# Minibinder interface with a Moraxella putative nucleotidyltransferase substrate binding domain-containing protein

Target sequence: MKIGVDFLHKFWVKKSTKWILKKMGIFPVVHGTRALALKAKISKTNTFERIARLSQMGLIEQQLKLSQDVSEALVYLMNTRLKNGLLALKHNQELAPNHIDTENLSTLERDLLKDALQVVKRFKHHVSSQFNLHYA

Starting binder sequence: MSDEEEARMILRRMARLFEKFLRFIEALQRLLDSAEAGEDVEEEAREVEEEHREVEEELRESEAELSQ

Structure prediction before any mutation:
Amino acid sequence: MKIGVDFLHKFWVKKSTKWILKKMGIFPVVHGTRALALKAKISKTNTFERIARLSQMGLIEQQLKLSQDVSEALVYLMNTRLKNGLLALKHNQELAPNHIDTENLSTLERDLLKDALQVVKRFKHHVSSQFNLHYA
Amino acid sequence: MSDEEEARMILRRMARLFEKFLRFIEALQRLLDSAEAGEDVEEEAREVEEEHREVEEELRESEAELSQ
């Protein structure tokens, strides 16, 4: 059985996977800024103008930094997982097609997944906290 | 729709999207853990596919709603 090796290759090369990773990096910047601009009653609709105004008001720096951290984590995840998945696929096909050798992958890639997970959790917590403040 | 209602809609979509994305990343982590343990990963692979579809669907719904 080679579903694990075939799955890693098919999964990471799918256009929909790349589309999701791209959108997850863009979404917090564009729509997070939009939500803050609406709350601050800023009439500008261009994202860069909204960021500039919110920054002048001291309202966006934490959210923008966390959004950039999410984007960076997603880029590292995609590049590292794709490259290492392809190396693992090639190595396993040469030695034992149905066997996944995870020693060359596991520690670094698990650390990167954990880092990405933590960045996404911090962002989710920030959104929930900032926009649920004074709830009740 | 008021600005406050629109902002709240955006926040709800964002929170839901990131929750589904977290579930997807956690499914990937389980797949890699099972592969590292030398286990059959068929169930974990199916879970990753399901969570991937959930994130894609949520993104499409969010963009459709927010593009108005």

All structures and binding effects described here were predicted computationally, and none was measured.

## The central face of helix 1

Relative to the starting sequence, F18L+Q29L strengthened the predicted interaction. At binder position 18, leucine gave up the ring's contacts with target M24, P28, V70 and V120, kept F123 and reached K124 and V127. Binder Q29 had only grazed the target, whereas L29 lay against its R110, L113 and K114. Binder M14 also gained target P28 and G32, suggesting a closer fit of the helix. Neither mutation was tested alone, and both entered the parent sequence, the best design so far.

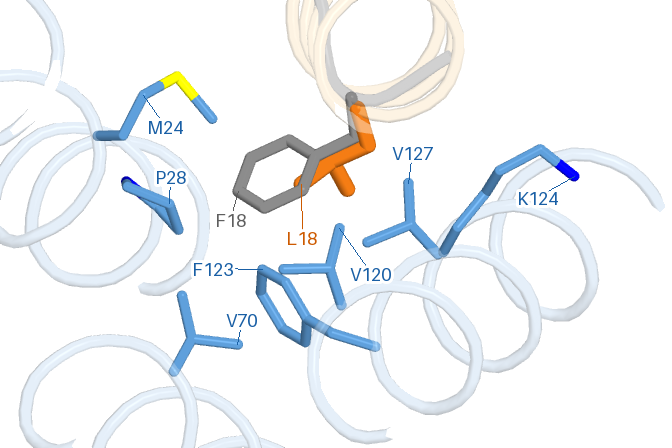
F18L near target M24, F123, K124 and V127, with the old side chain gray, the new one orange and target residues blue. Here and below, any dashes link polar atoms that lie close in one sampled model; the text follows the consensus of the predictions, so the two can differ.

The next variant was M14F, and predicted affinity worsened sharply. The ring retained target F27, P28, F123 and V127 but lost methionine's contacts with H31 and G32. Elsewhere, binder R8 and L28 parted from target Y135 and W12, respectively. A flexible chain probably suited this site better than a rigid ring, and M14 was kept.

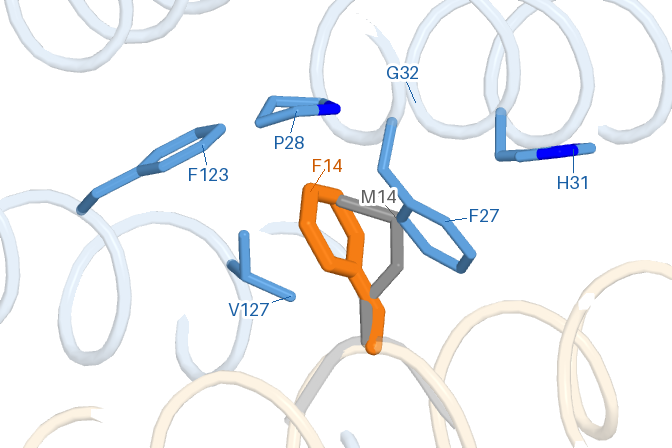
M14F among target F27, P28, H31, G32, F123 and V127.

Following I25L, predicted binding was enhanced. Isoleucine had touched target L113, A116 and L117, while leucine touched only L113 and L117, so the contacts did not explain the gain. Leucine branches farther from the backbone and generally favors helices, which may have helped. I25L joined the parent sequence.

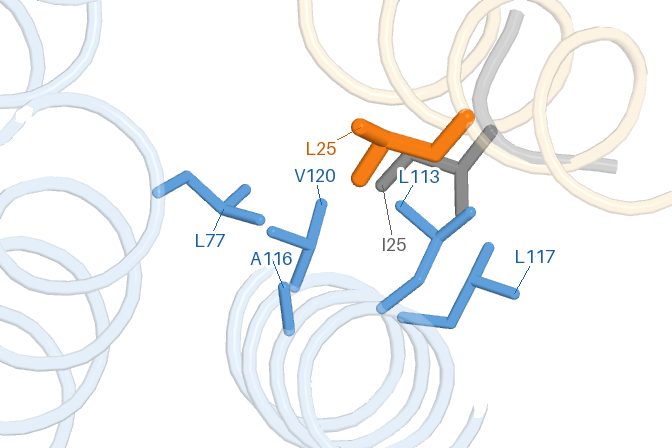
I25L beside target L113, A116 and L117.

## Helix 2, the helix ends and the loop

Relative to the parent sequence, E56A+L66A weakened the modelled interaction. In binder helix 2, position 56 exchanged target W19 for I20. Binder L66 had rested against target F27 and H31 and made a backbone hydrogen bond to R34, but A66 only brushed H31 and R34. Lost packing was a plausible cause, although this variant could not separate the mutations. Both were dropped.

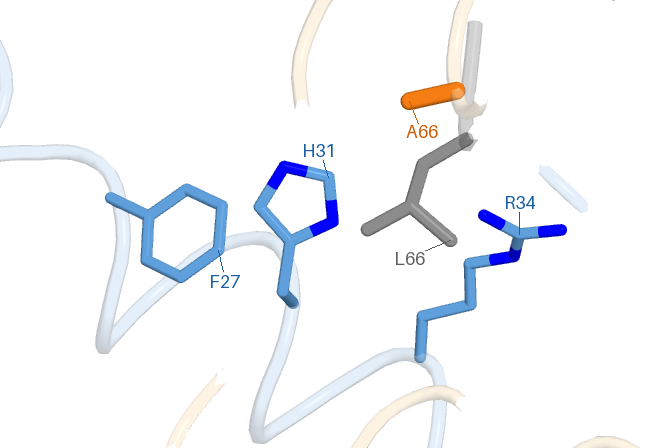
L66A with target F27, H31 and R34.

With D3I+G38M, predicted affinity worsened greatly. Binder position 3 touched target L38 before and after, while loop position 38 went from grazing target M1 to having no stable partner. The pose shifted, and binder I10 lost target H31, binder M14 lost target P28, and binder E19 lost its salt bridge to target K124. Replacing a flexible glycine may have strained the loop, but D3I could also have contributed. Neither was kept.

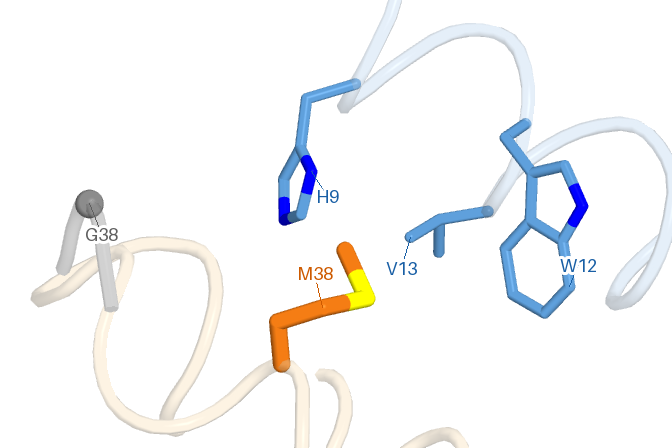
G38M near target H9, W12 and V13, with the old binder overlaid on the new pose.

Following E36Y, computed binding was essentially unaltered. At the end of binder helix 1, glutamate had touched target M1, hydrogen-bonded to S106 and formed a salt bridge with R110. Tyrosine instead leaned on target T102 and S106. The polar interactions were apparently dispensable or offset by the new packing, and E36 stayed.

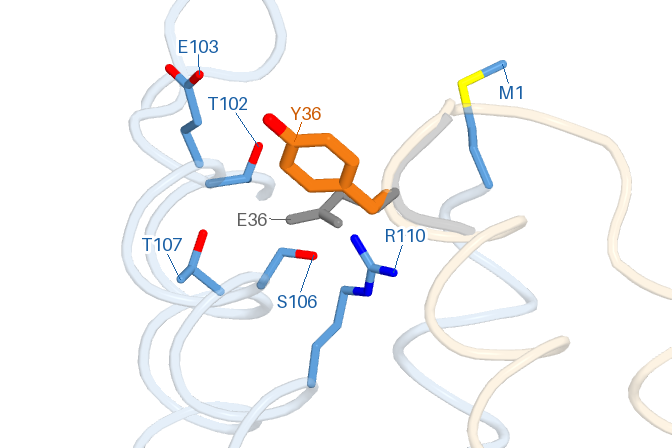
E36Y near target M1, T102, S106 and R110.

## The core and flanks of the interface

Relative to the parent sequence, L25M made the predicted interaction neither stronger nor weaker. Methionine kept target L117 and traded L113 for A116, while binder E26 lost target L117. Like leucine, methionine lacks a branch next to the backbone, which might explain why it served about equally well. L25 was retained.

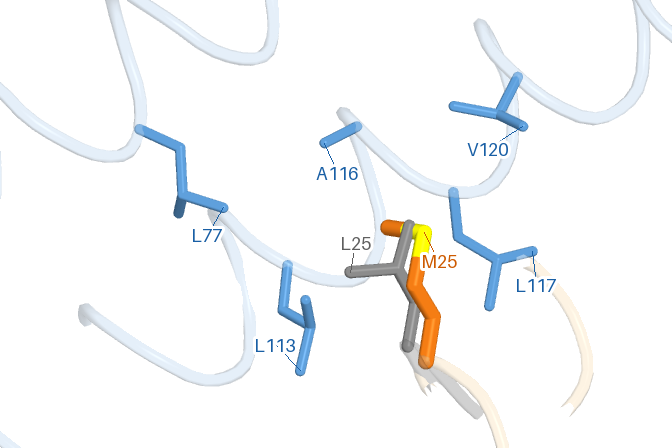
L25M beside target L113, A116 and L117.

Next came E6V, and predicted affinity was maintained. Near the start of binder helix 1, valine preserved the contact with target L38 but could not form glutamate's salt bridge to R34. That charge pair seemed to add little, as is common where water competes for charged groups. The mutation was not adopted.

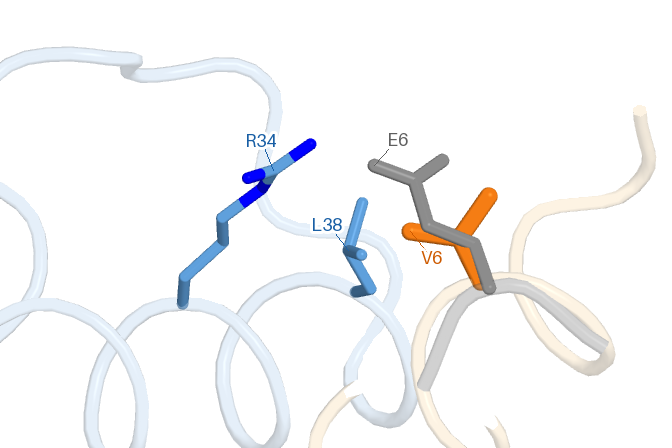
E6V with target R34 and L38.

Following F24I+E36M, predicted binding was severely reduced, and the binder could no longer be placed reliably on the target. Binder F24 had met target F11, and binder E36 had engaged target M1, S106 and R110. The tolerance of E36Y cast some suspicion on F24I, but methionine is a different replacement, and there were no trustworthy new contacts to interpret. Both were discarded.

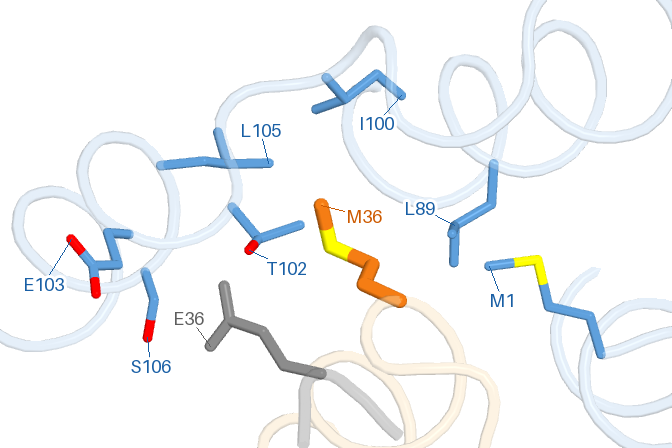
E36M with target M1, T102, E103 and S106.

Relative to the parent sequence, E6A left the modelled interaction about as strong. Alanine lost the salt bridge to target R34 and scarcely reached L38, while binder D3 gained a salt bridge to target K41. Together with E6V, this suggested that position 6 needed neither charge nor bulk. E6 remained.

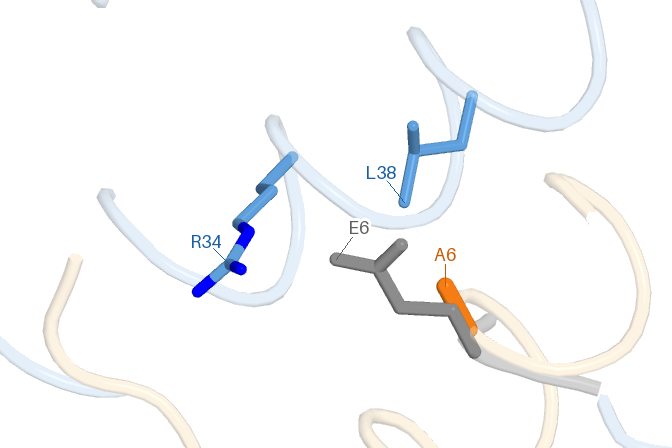
E6A with target R34 and L38.

For L31F+H52K, predicted affinity held steady. Binder F31 added target G4 to leucine's contacts with F7 and L8. On helix 2, K52 reproduced histidine's contacts with target F11, S16, T17 and I20, including hydrogen bonds to S16 and T17. Lysine's hydrocarbon stem and polar tip could plausibly fill both roles. The pair was not carried forward.

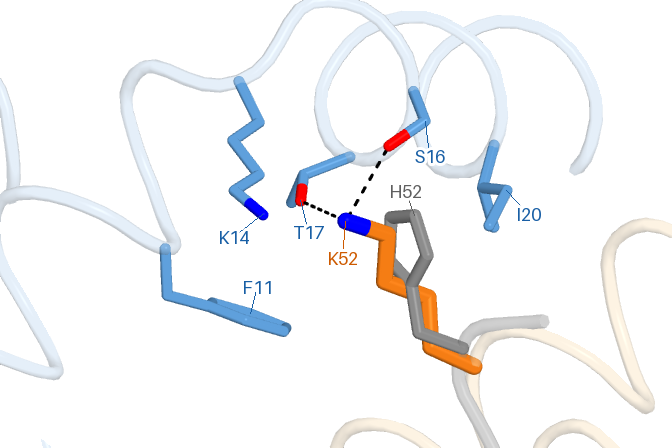
H52K among target F11, S16, T17 and I20.

Following L22I, predicted binding was enhanced. In the middle of binder helix 1, both isomers contacted target L117, V120, K121 and K124. Binder E26 gained a salt bridge to target K121, although binder M14 and L25 lost target P28 and L113, respectively. Isoleucine's shape may have seated the helix better, but the contacts gave no clear explanation. L22I entered the parent sequence.

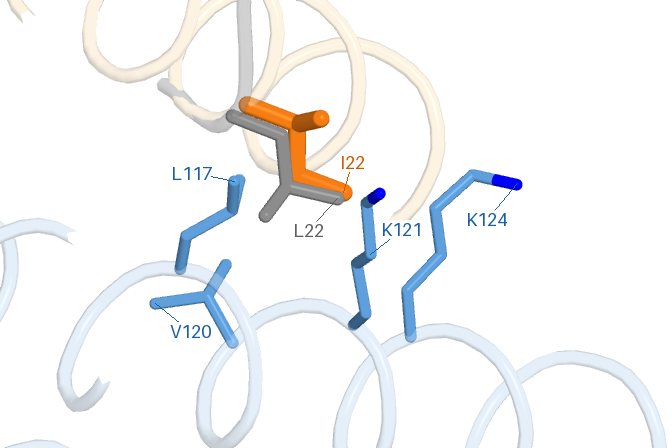
L22I against target L117, V120, K121 and K124.

## The tip and outer face of helix 2

Relative to the updated parent sequence, L66S weakened the predicted interaction. Serine lost leucine's contact with target F27 and the backbone hydrogen bond to R34, and only skimmed H31 and R34. Binder M14 also lost target F27. Consistent with the variant containing L66A, a large nonpolar side chain appeared to hold this end of the helix in place. L66 was kept.

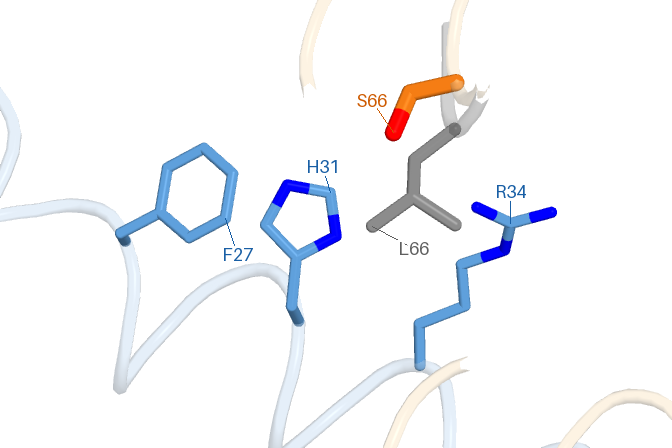
L66S with target F27, H31 and R34.

With E54A, predicted affinity was maintained. Neither glutamate nor alanine made a lasting target contact from this helix 2 position, which probably explained why removing the charge mattered so little. The parent sequence stayed as it was.

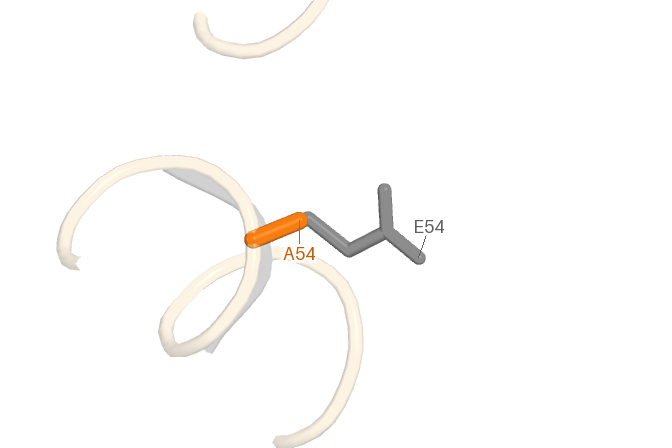
E54A on the binder, with no target residue close enough to draw.

## Around target M24, F27 and F131

Following L11I+L17F, computed binding was reduced. In binder helix 1, position 11 kept target A35 and F131 but exchanged L133 for V127, while position 17 met target M24 and F27 with either side chain. Branching near the backbone at 11 or extra bulk at 17 might have fitted less well, but the contacts did not identify a cause. Both leucines were retained.

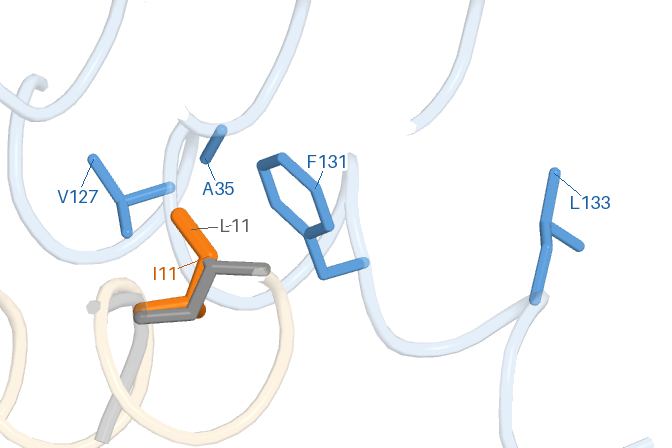
L11I among target A35, V127, F131 and L133.

Relative to the parent sequence, A15L made the predicted interaction neither stronger nor weaker. Binder A15 had hardly reached target K124 and L133, whereas leucine lay against V127, S128 and F131. Binder R8 also gained target F131. The added contacts brought no clear benefit, for reasons they did not reveal, and A15 stayed.

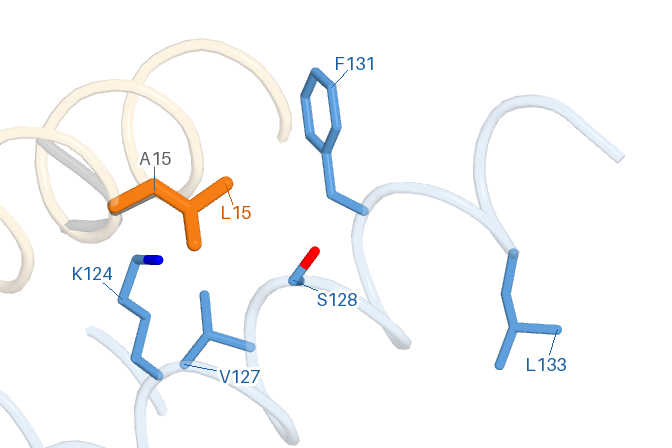
A15L near target K124, V127, S128, F131 and L133.

With F21Y, predicted affinity worsened markedly. Binder F21 had occupied a hydrophobic pocket formed by target I20, L21, M24, L74 and V120. Tyrosine lost target L21 and V120, and binder M14 and L32 lost target H31 and L8, respectively. Since tyrosine adds only a hydroxyl, the likely cost was fitting a polar group into a tight nonpolar site. F21 was kept.

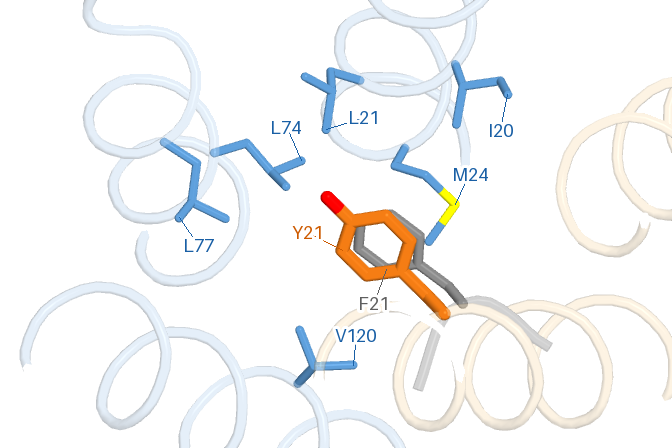
F21Y among target I20, L21, M24, L74 and V120.

Following S62V, predicted binding was largely unaltered. Serine and valine both touched target F27 from binder helix 2. The more hydrophobic side chain found no new partner, which may be why it offered no advantage, and it was not adopted.

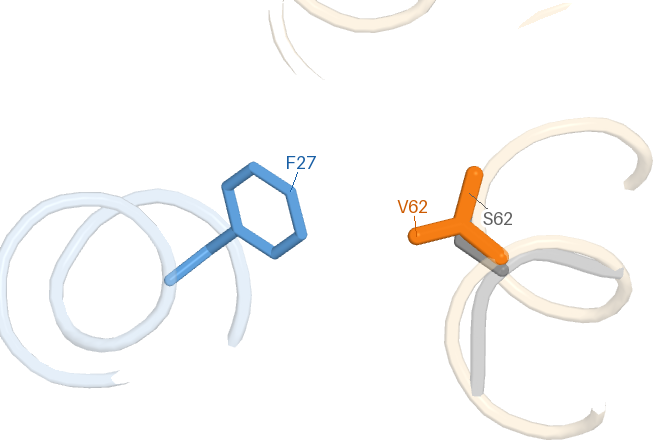
S62V beside target F27.

## The whole interface

The best design carried F18L+L22I+I25L+Q29L. It was predicted to bind far better than the starting sequence, and its interface was modelled with confidence.

Final binder sequence: MSDEEEARMILRRMARLLEKFIRFLEALLRLLDSAEAGEDVEEEAREVEEEHREVEEELRESEAELSQ

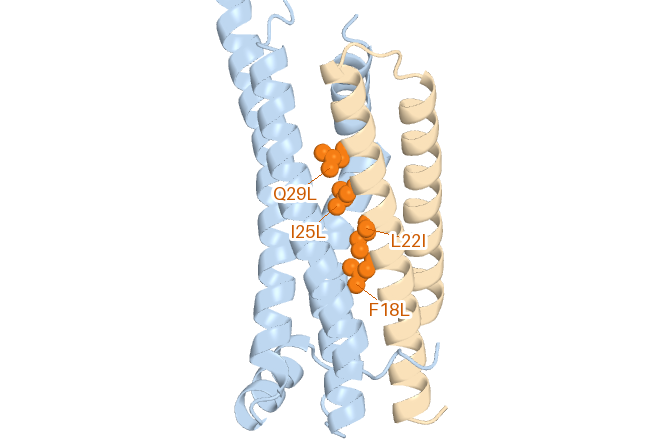
The final complex, with the target pale blue, the binder pale orange and side chains that differ from the start shown as orange spheres.

The predictions favored a hydrophobic stripe along binder helix 1 in which shape mattered. They preferred phenylalanine at 21 in the pocket around target L21 and L74, flexible methionine at 14 by target H31 and G32, isoleucine at 22 against target V120 and K121, and leucine or methionine at 25 by target L117. Leucines at binder 18 and 29 were favored as a pair. On helix 2, they favored leucine at 66 against target F27 and H31.

Binder positions 6, 15, 36, 54 and 62 each tolerated the single mutations tried, as did 31 and 52 together, without a predicted gain. The predictions argued against a ring at 14, a hydroxyl at 21 and a small residue at 66. They also disfavored D3I+G38M, F24I+E36M and L11I+L17F, although the responsible mutation in each pair remained unresolved.